# Side-chain changes in a minibinder against a Bacteroidales thioredoxin

Target, a thioredoxin from Bacteroidales: MKKYFSFLPFFILAAIISCSNATSQDSDKGNGKSLAPSEKSSLVKKINTAIFKEKIFDFDVHKDWKFSGDKPCIVDFYADWCAPCRMIAPILDELSIKYEGKIDIYKVNIDYEKALAGAFGISSIPAVLFCPKDGKPSMANGALPKEDYEKAINEVLLIK

Starting binder, 63 residues: QYYYDDGFYVYYKNGLYYLYREGMTYILSAKAPPERRKLYEEARRGDPKAAEALRRLIFFRDQ

In silico complex, binder last:
């Protein structure tokens, strides 16, 4: 197949953006204590097109899907202006910890990685790509509840 | 499993619906509104009107 999302989008965009979340505080209830190395809140890694081609799928070399990674993975296609993308980010952060060592979770900002977004026909975000070790990927369009992401991980990425 | 003539199909497994079209599988929310879940199930069972409605919902908005 030539592209993984072969339709030119007739854009229905929905995302009304307007998100202001900058507010939090700087009240340092903390105490200046340095973080211990094992206190991670997320293992999600932001990647660019070059890293995507290296670790996931080199769409400039291969016409059909050919997964390059050593573990199953998830790729979260997002943009900073996308409020539903920000709603699922903490879910994916939590899942990256829960499934540490079993899957990798990446994120790609489509405003900075337009060639990659175009190669997958990303027409609406969030778009979450599930890349099993073997077989073809699956895509979740739109924000899903955490339970649905967990079911998809188990059924698409971890089932034998 | 019902397969439509163009290779489109819908299946259900372990609490999720899945839609296959043109080389990609799409994950459909189990928490979708009841009318949408009914549409997924009807398309899965081979109702051609449901399949066409589902294609329009997911892939085409303005025909």

The site combined a target strand around S138, M139 and A140 with a helix bearing D148, K151, A152 and E155. The binder's third strand paired with the first element, while its second strand and nearby loops met the helix. All structures and binding outcomes here came from computation, not from measurement.

Each trial was built on the best design so far, called the reference. Changed positions are always the binder's.

## Trial 1: positions 24, 59 and 60

The changes were M to V at position 24, F to I at position 59 and F to V at position 60. M24, on the third strand, had packed against target P137, S138 and M139; neither phenylalanine had a steady contact.

Computed binding went down. The pose shifted, V24 and V60 held no lasting contacts, and I59 only grazed target S123. Valine was probably too short to replace methionine, though the change was not tested alone.

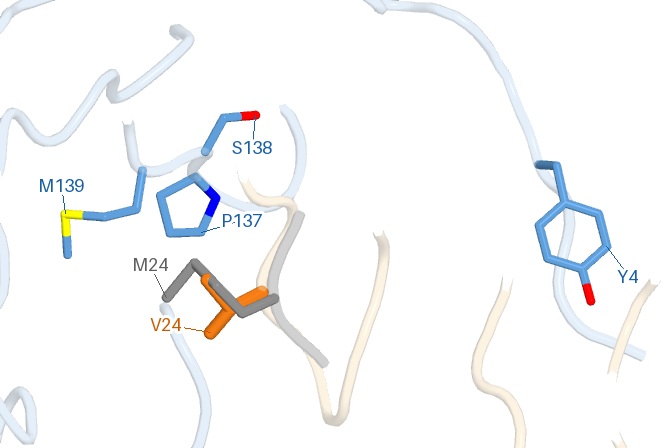
M to V at position 24 near target P137, S138 and M139, with the old side chain gray, the new one orange and target residues blue. These views use one predicted model apiece and draw its polar contacts as dashes; only those that persist from model to model count as bonds in the text.

## Trial 2: positions 14, 18 and 59

This trial combined N to L at position 14, Y to N at position 18 and F to K at position 59. Loop residue N14 had hydrogen-bonded to target E155, second-strand Y18 had brushed E155 and V156, and F59 had no regular partner.

The variant underperformed badly in silico, with no reliable pose. Losing a hydrogen bond or an aromatic ring beside the target helix could have been responsible.

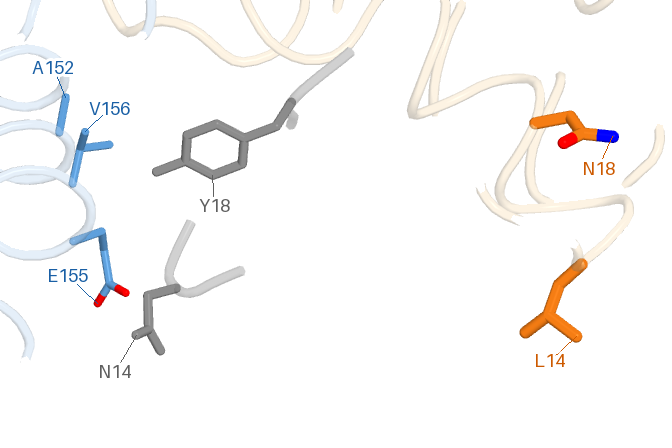
N to L at position 14 and Y to N at position 18, overlaid on the reference pose near target A152, E155 and V156.

## Trial 3: positions 15 and 62

Two loops were altered: G to W at position 15 and D to Y at position 62. G15 had just reached target K151, while D62 had no steady contact.

The pair was predicted to be very damaging, and no convincing complex emerged. Glycine permits tight turns that other residues resist, so tryptophan may have distorted this loop.

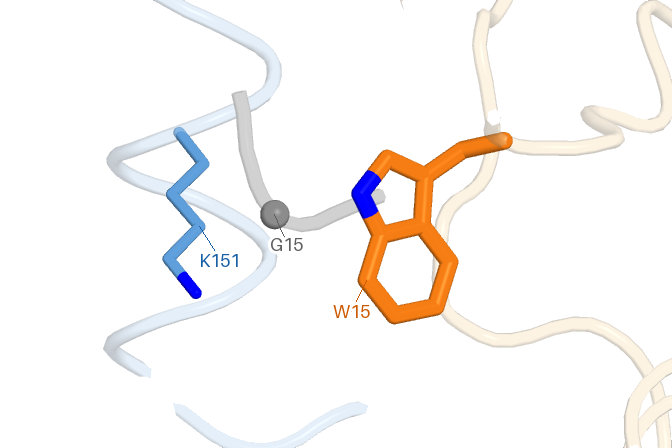
G to W at position 15, overlaid on the reference pose beside target K151.

## Trial 4: positions 16 and 23

The changes were L to K at position 16 and G to W at position 23. L16, on the second strand, had rested on target D148, K151 and A152. Loop residue G23 had grazed K136.

Computed binding fell sharply, leaving the pose uncertain. Lysine put a positive charge near target K151 and tryptophan replaced a flexible glycine; either might have hurt.

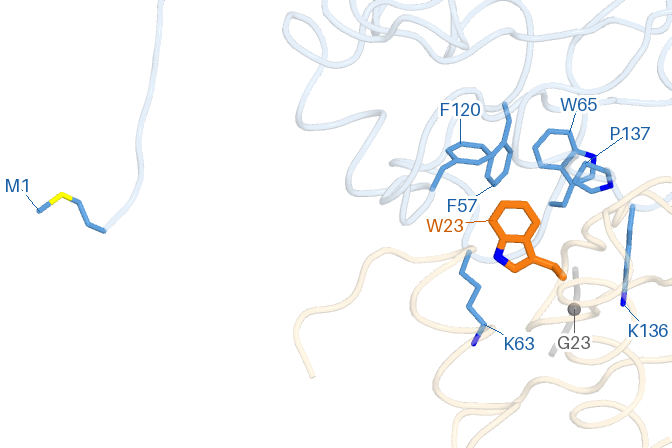
G to W at position 23, with target residues including F120, K136 and P137.

## Trial 5: position 30

The only change was A to P at position 30, in the loop after the third strand. The alanine had no steady target contact.

The variant outperformed the reference in silico and replaced it. The pose shifted, P30 lightly touched target D148, and binder K31 gained a salt bridge to D148. Proline restricts the backbone, so it plausibly held the loop in a shape suited to the helix.

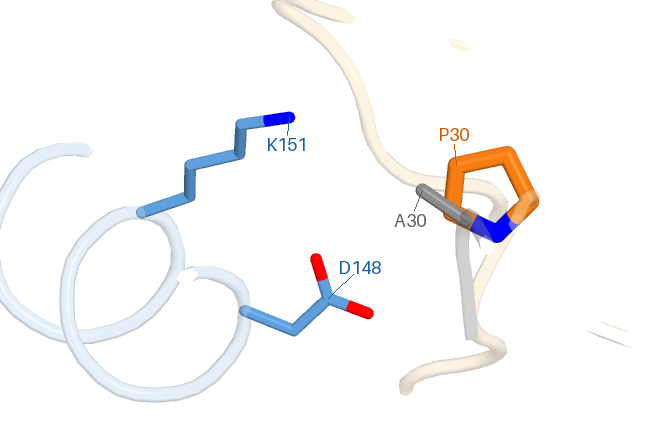
A to P at position 30, near target D148 and K151.

## Trial 6: positions 18, 26 and 61

This trial made Y to W at position 18, Y to F at position 26 and R to M at position 61. Y18 had skimmed target E155 and V156, third-strand Y26 had packed on M139, and loop residue R61 had no regular partner.

Computed binding went down steeply. In a shifted pose, W18 packed on target E155 and V156, F26 on F11 and M139, and M61 on nothing consistently. Binder T25 traded packing on target S138 for a hydrogen bond. These contacts did not explain the drop.

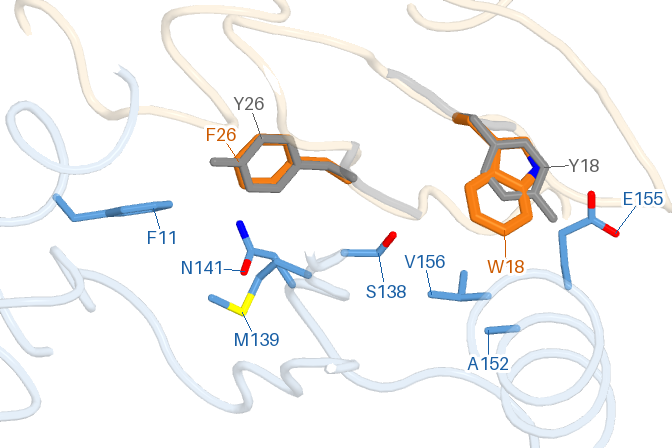
Y to W at position 18 and Y to F at position 26 near target M139, E155 and V156, with the old binder overlaid on the new pose.

## Trial 7: position 27

Here the change was I to L at position 27. This third-strand residue had packed against target F130, S138, M139 and A140, and shared a backbone hydrogen bond with M139.

That alone was predicted to be severely damaging, and the binder could not be placed confidently. Leucine matches isoleucine in size but branches farther from the backbone and favors strands less. The site apparently needed a particular shape as well as hydrophobicity.

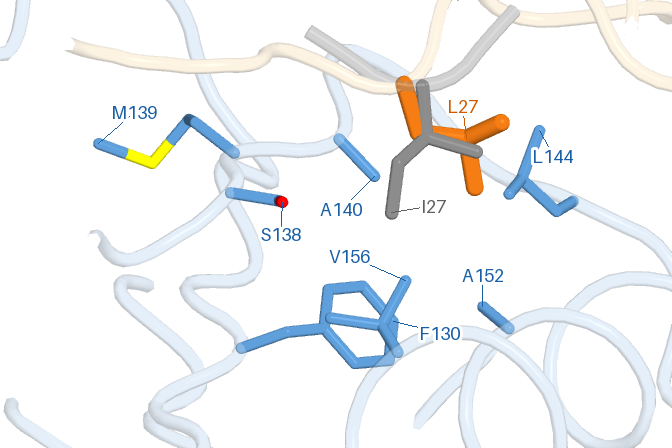
I to L at position 27, among target residues including F130, M139, A140 and L144.

## Trial 8: positions 3 and 31

The changes, both in loops, were Y to R at position 3 and K to N at position 31. Y3 had no steady contact, whereas K31 had formed salt bridges with target E147 and D148.

Computed binding went up, making this the reference. R3 stayed clear of the target, and N31 hydrogen-bonded to D148. As the pose shifted, binder L16 gained packing on target E155, while binder Y26 and the I58 backbone reached target N141. Binder K13 lost its salt bridge to E155, and N14 its hydrogen bond. The shorter asparagine may have allowed better seating, although R3 could also have contributed.

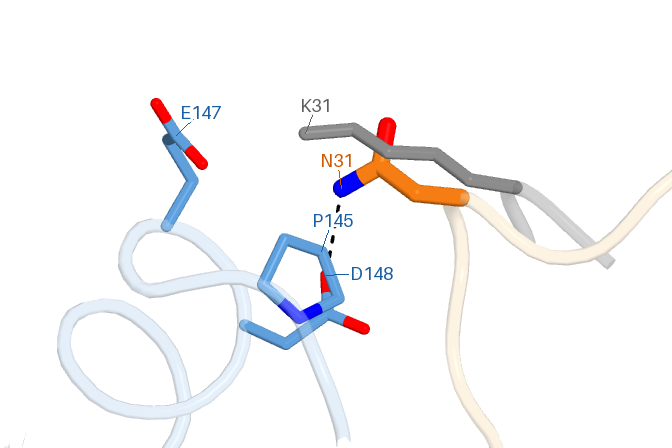
K to N at position 31, near target P145, E147 and D148.

## Trial 9: positions 22 and 61

This trial paired E to N at position 22 with R to M at position 61. Loop residue E22 had no lasting contact, and R61 now brushed target I125 and G142.

Both together were predicted to be tolerated, with no clear gain, so the reference stayed. Neither new residue engaged the target, suggesting that the arginine's light contacts mattered little.

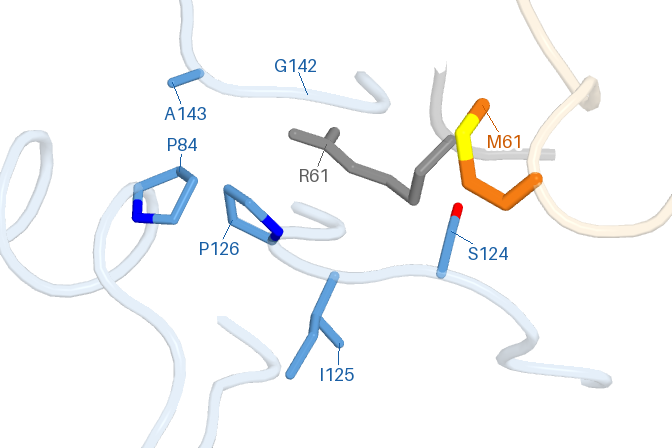
R to M at position 61, with target residues including I125, P126 and G142.

## Trial 10: positions 16, 26 and 29

The changes were L to Q at position 16, Y to V at position 26 and S to R at position 29. L16 had packed on target K151 and E155, Y26 on M139 and N141, and loop residue S29 had hydrogen-bonded to D148.

The variant heavily underperformed in silico and gave no dependable pose. Arginine could in principle pair with D148, but may have been too bulky here. With two packing residues also replaced, the cause remained open.

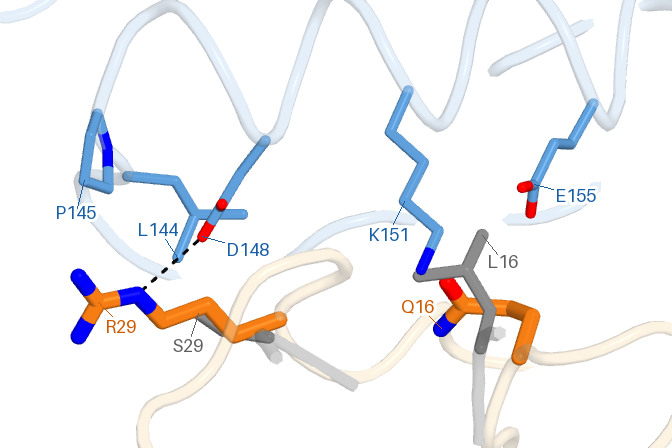
S to R at position 29 and L to Q at position 16, near target D148, K151 and E155.

## Trial 11: position 22

Next came E to N at position 22 by itself. The glutamate had no steady target contact.

Computed binding was essentially unchanged, and the reference was kept. Asparagine found no partner either, consistent with a position outside the interface.

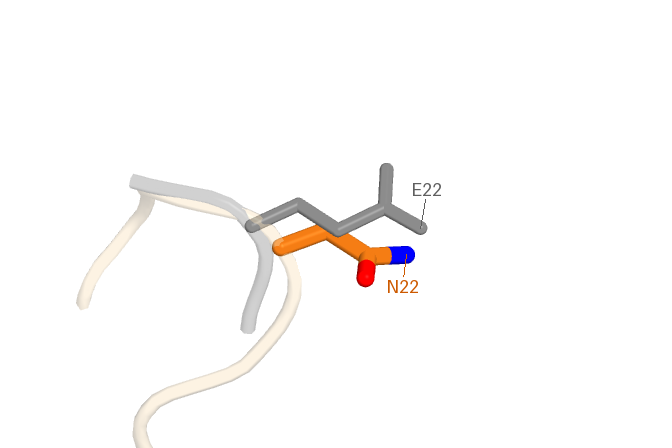
E to N at position 22, with no target residue close enough to draw.

## Trial 12: positions 30 and 38

The changes were P to A at position 30 and K to R at position 38. P30 had packed on target D148, while K38, in the first helix, had no regular contact.

The variant underperformed the reference in silico. The pose moved, A30 only grazed target D148 and K151, and the binder's I58 backbone lost its hydrogen bond to target N141. R38 made no steady contact. Together with trial 5, this pointed to the lost proline.

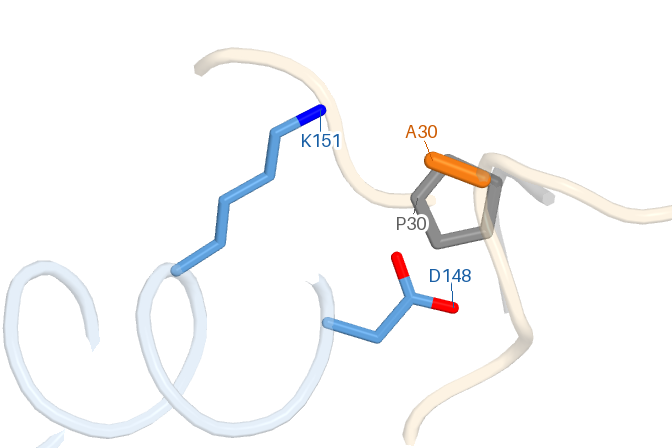
P to A at position 30, near target D148 and K151.

## Trial 13: positions 18 and 27

This trial combined Y to K at position 18 and I to V at position 27. Y18 had packed on target V156. I27 had packed on F130 and S138 while pairing with the M139 backbone.

Computed binding dropped a long way, and no trustworthy pose remained. Valine keeps isoleucine's branching but lacks one carbon, and lysine is a poor substitute for a ring against V156. Either could have loosened the hydrophobic packing.

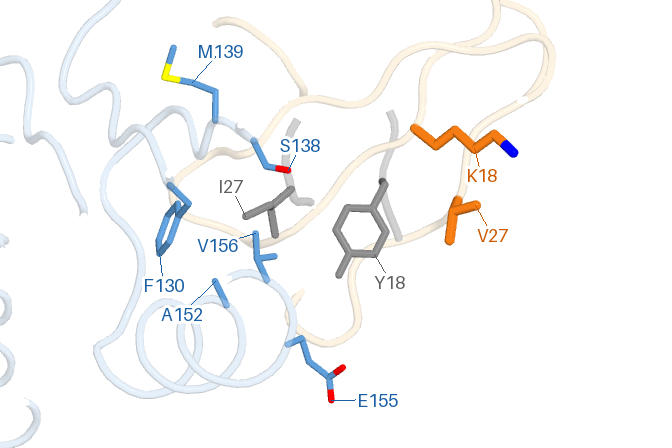
I to V at position 27 and Y to K at position 18, overlaid on the reference pose near target F130, M139 and V156.

## Trial 14: position 21

The single change was R to L at position 21, a second-strand position with no steady target contact.

It was predicted to be strongly damaging. L21 also stayed off the target, but binder L16 moved from target E155 toward D148 and A152. Binder Y26 lost target N141, and T25 gained packing on S138. The effect seemed indirect, and the contacts did not explain its size.

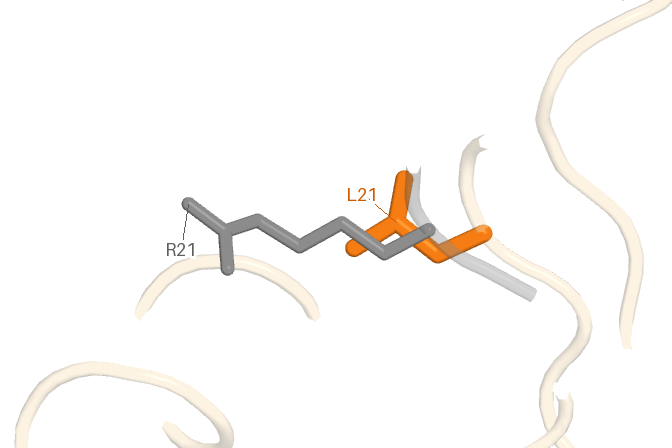
R to L at position 21, with no target residue near enough to draw.

## Trial 15: positions 16, 21 and 22

The changes were L to I at position 16, R to L at position 21 and E to N at position 22. L16 had packed on target K151 and E155; the other two had no lasting contacts.

The combination was predicted to be advantageous and became the reference. I16 kept the same partners, while L21 and N22 had none. Isoleucine's preference for strands may have steadied this packing. However, it was never tested alone, and the other changes had been damaging or neutral separately, so the gain may have needed the combination.

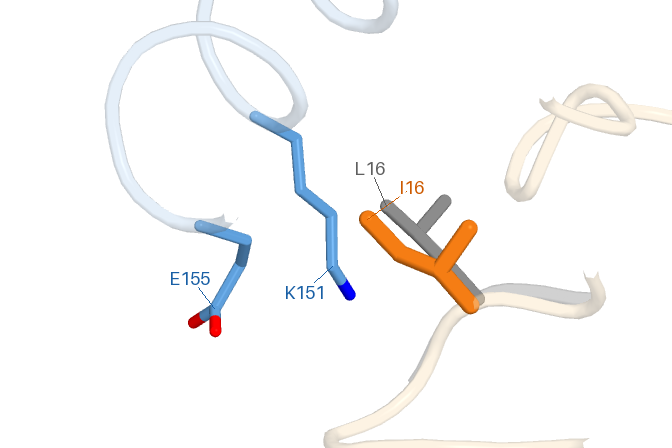
L to I at position 16, beside target K151 and E155.

## Trial 16: positions 14, 16 and 30

This trial made N to Q at position 14, I to E at position 16 and P to E at position 30. N14 had brushed target K151 and E155, I16 had packed on both, and P30 had packed on D148 and K151.

Computed binding went far down, with no credible pose. Despite nearby K151, the glutamates may have been repelled by target D148 and E155, and they replaced two nonpolar packing residues.

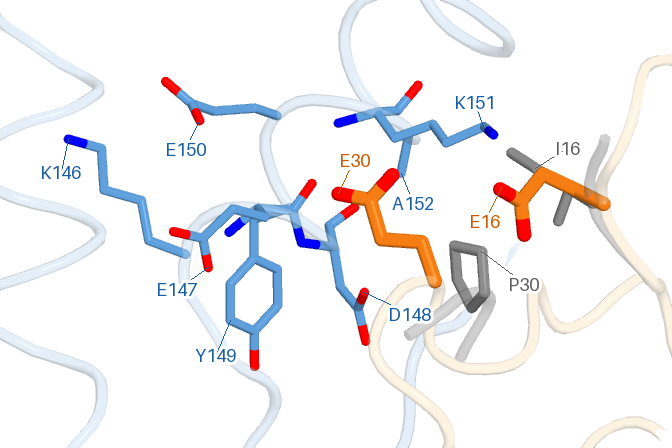
I to E at position 16 and P to E at position 30, overlaid on the reference pose near target E147, D148 and K151.

## The best design and what the target wants

The best design came from trial 15: QYRYDDGFYVYYKNGIYYLYLNGMTYILSPNAPPERRKLYEEARRGDPKAAEALRRLIFFRDQ

It carried R3, I16, L21, N22, P30 and N31, far outperformed the starting binder in silico, and had a confidently predicted interface.

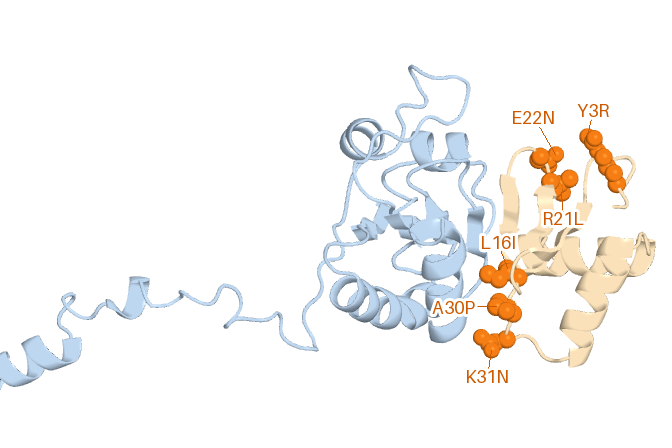
The final complex, with the target pale blue, the binder pale orange and side chains that differ from the start as orange spheres.

The predictions favored a binder strand paired with target M139 through the backbones of T25 and I27. Along it, they favored a long nonpolar M24 against target L129 and P137 to M139, an aromatic Y26 against M139 and N141, and specifically isoleucine at position 27 against F130. The binder's I58 backbone added a hydrogen bond to target N141.

Against the target helix, they favored nonpolar packing despite its charges: binder I16 on K151 and E155, and Y18 on V156. Target D148 was best served by small hydrogen-bonding side chains at binder positions 29 and 31, with a rigid proline between them.

The predictions argued most directly against leucine at position 27, and against leucine at position 21 without its accompanying changes. Polar or charged residues at position 16, replacements for Y18, and tryptophan at the loop glycines also looked unfavorable, though each was tested only alongside other changes.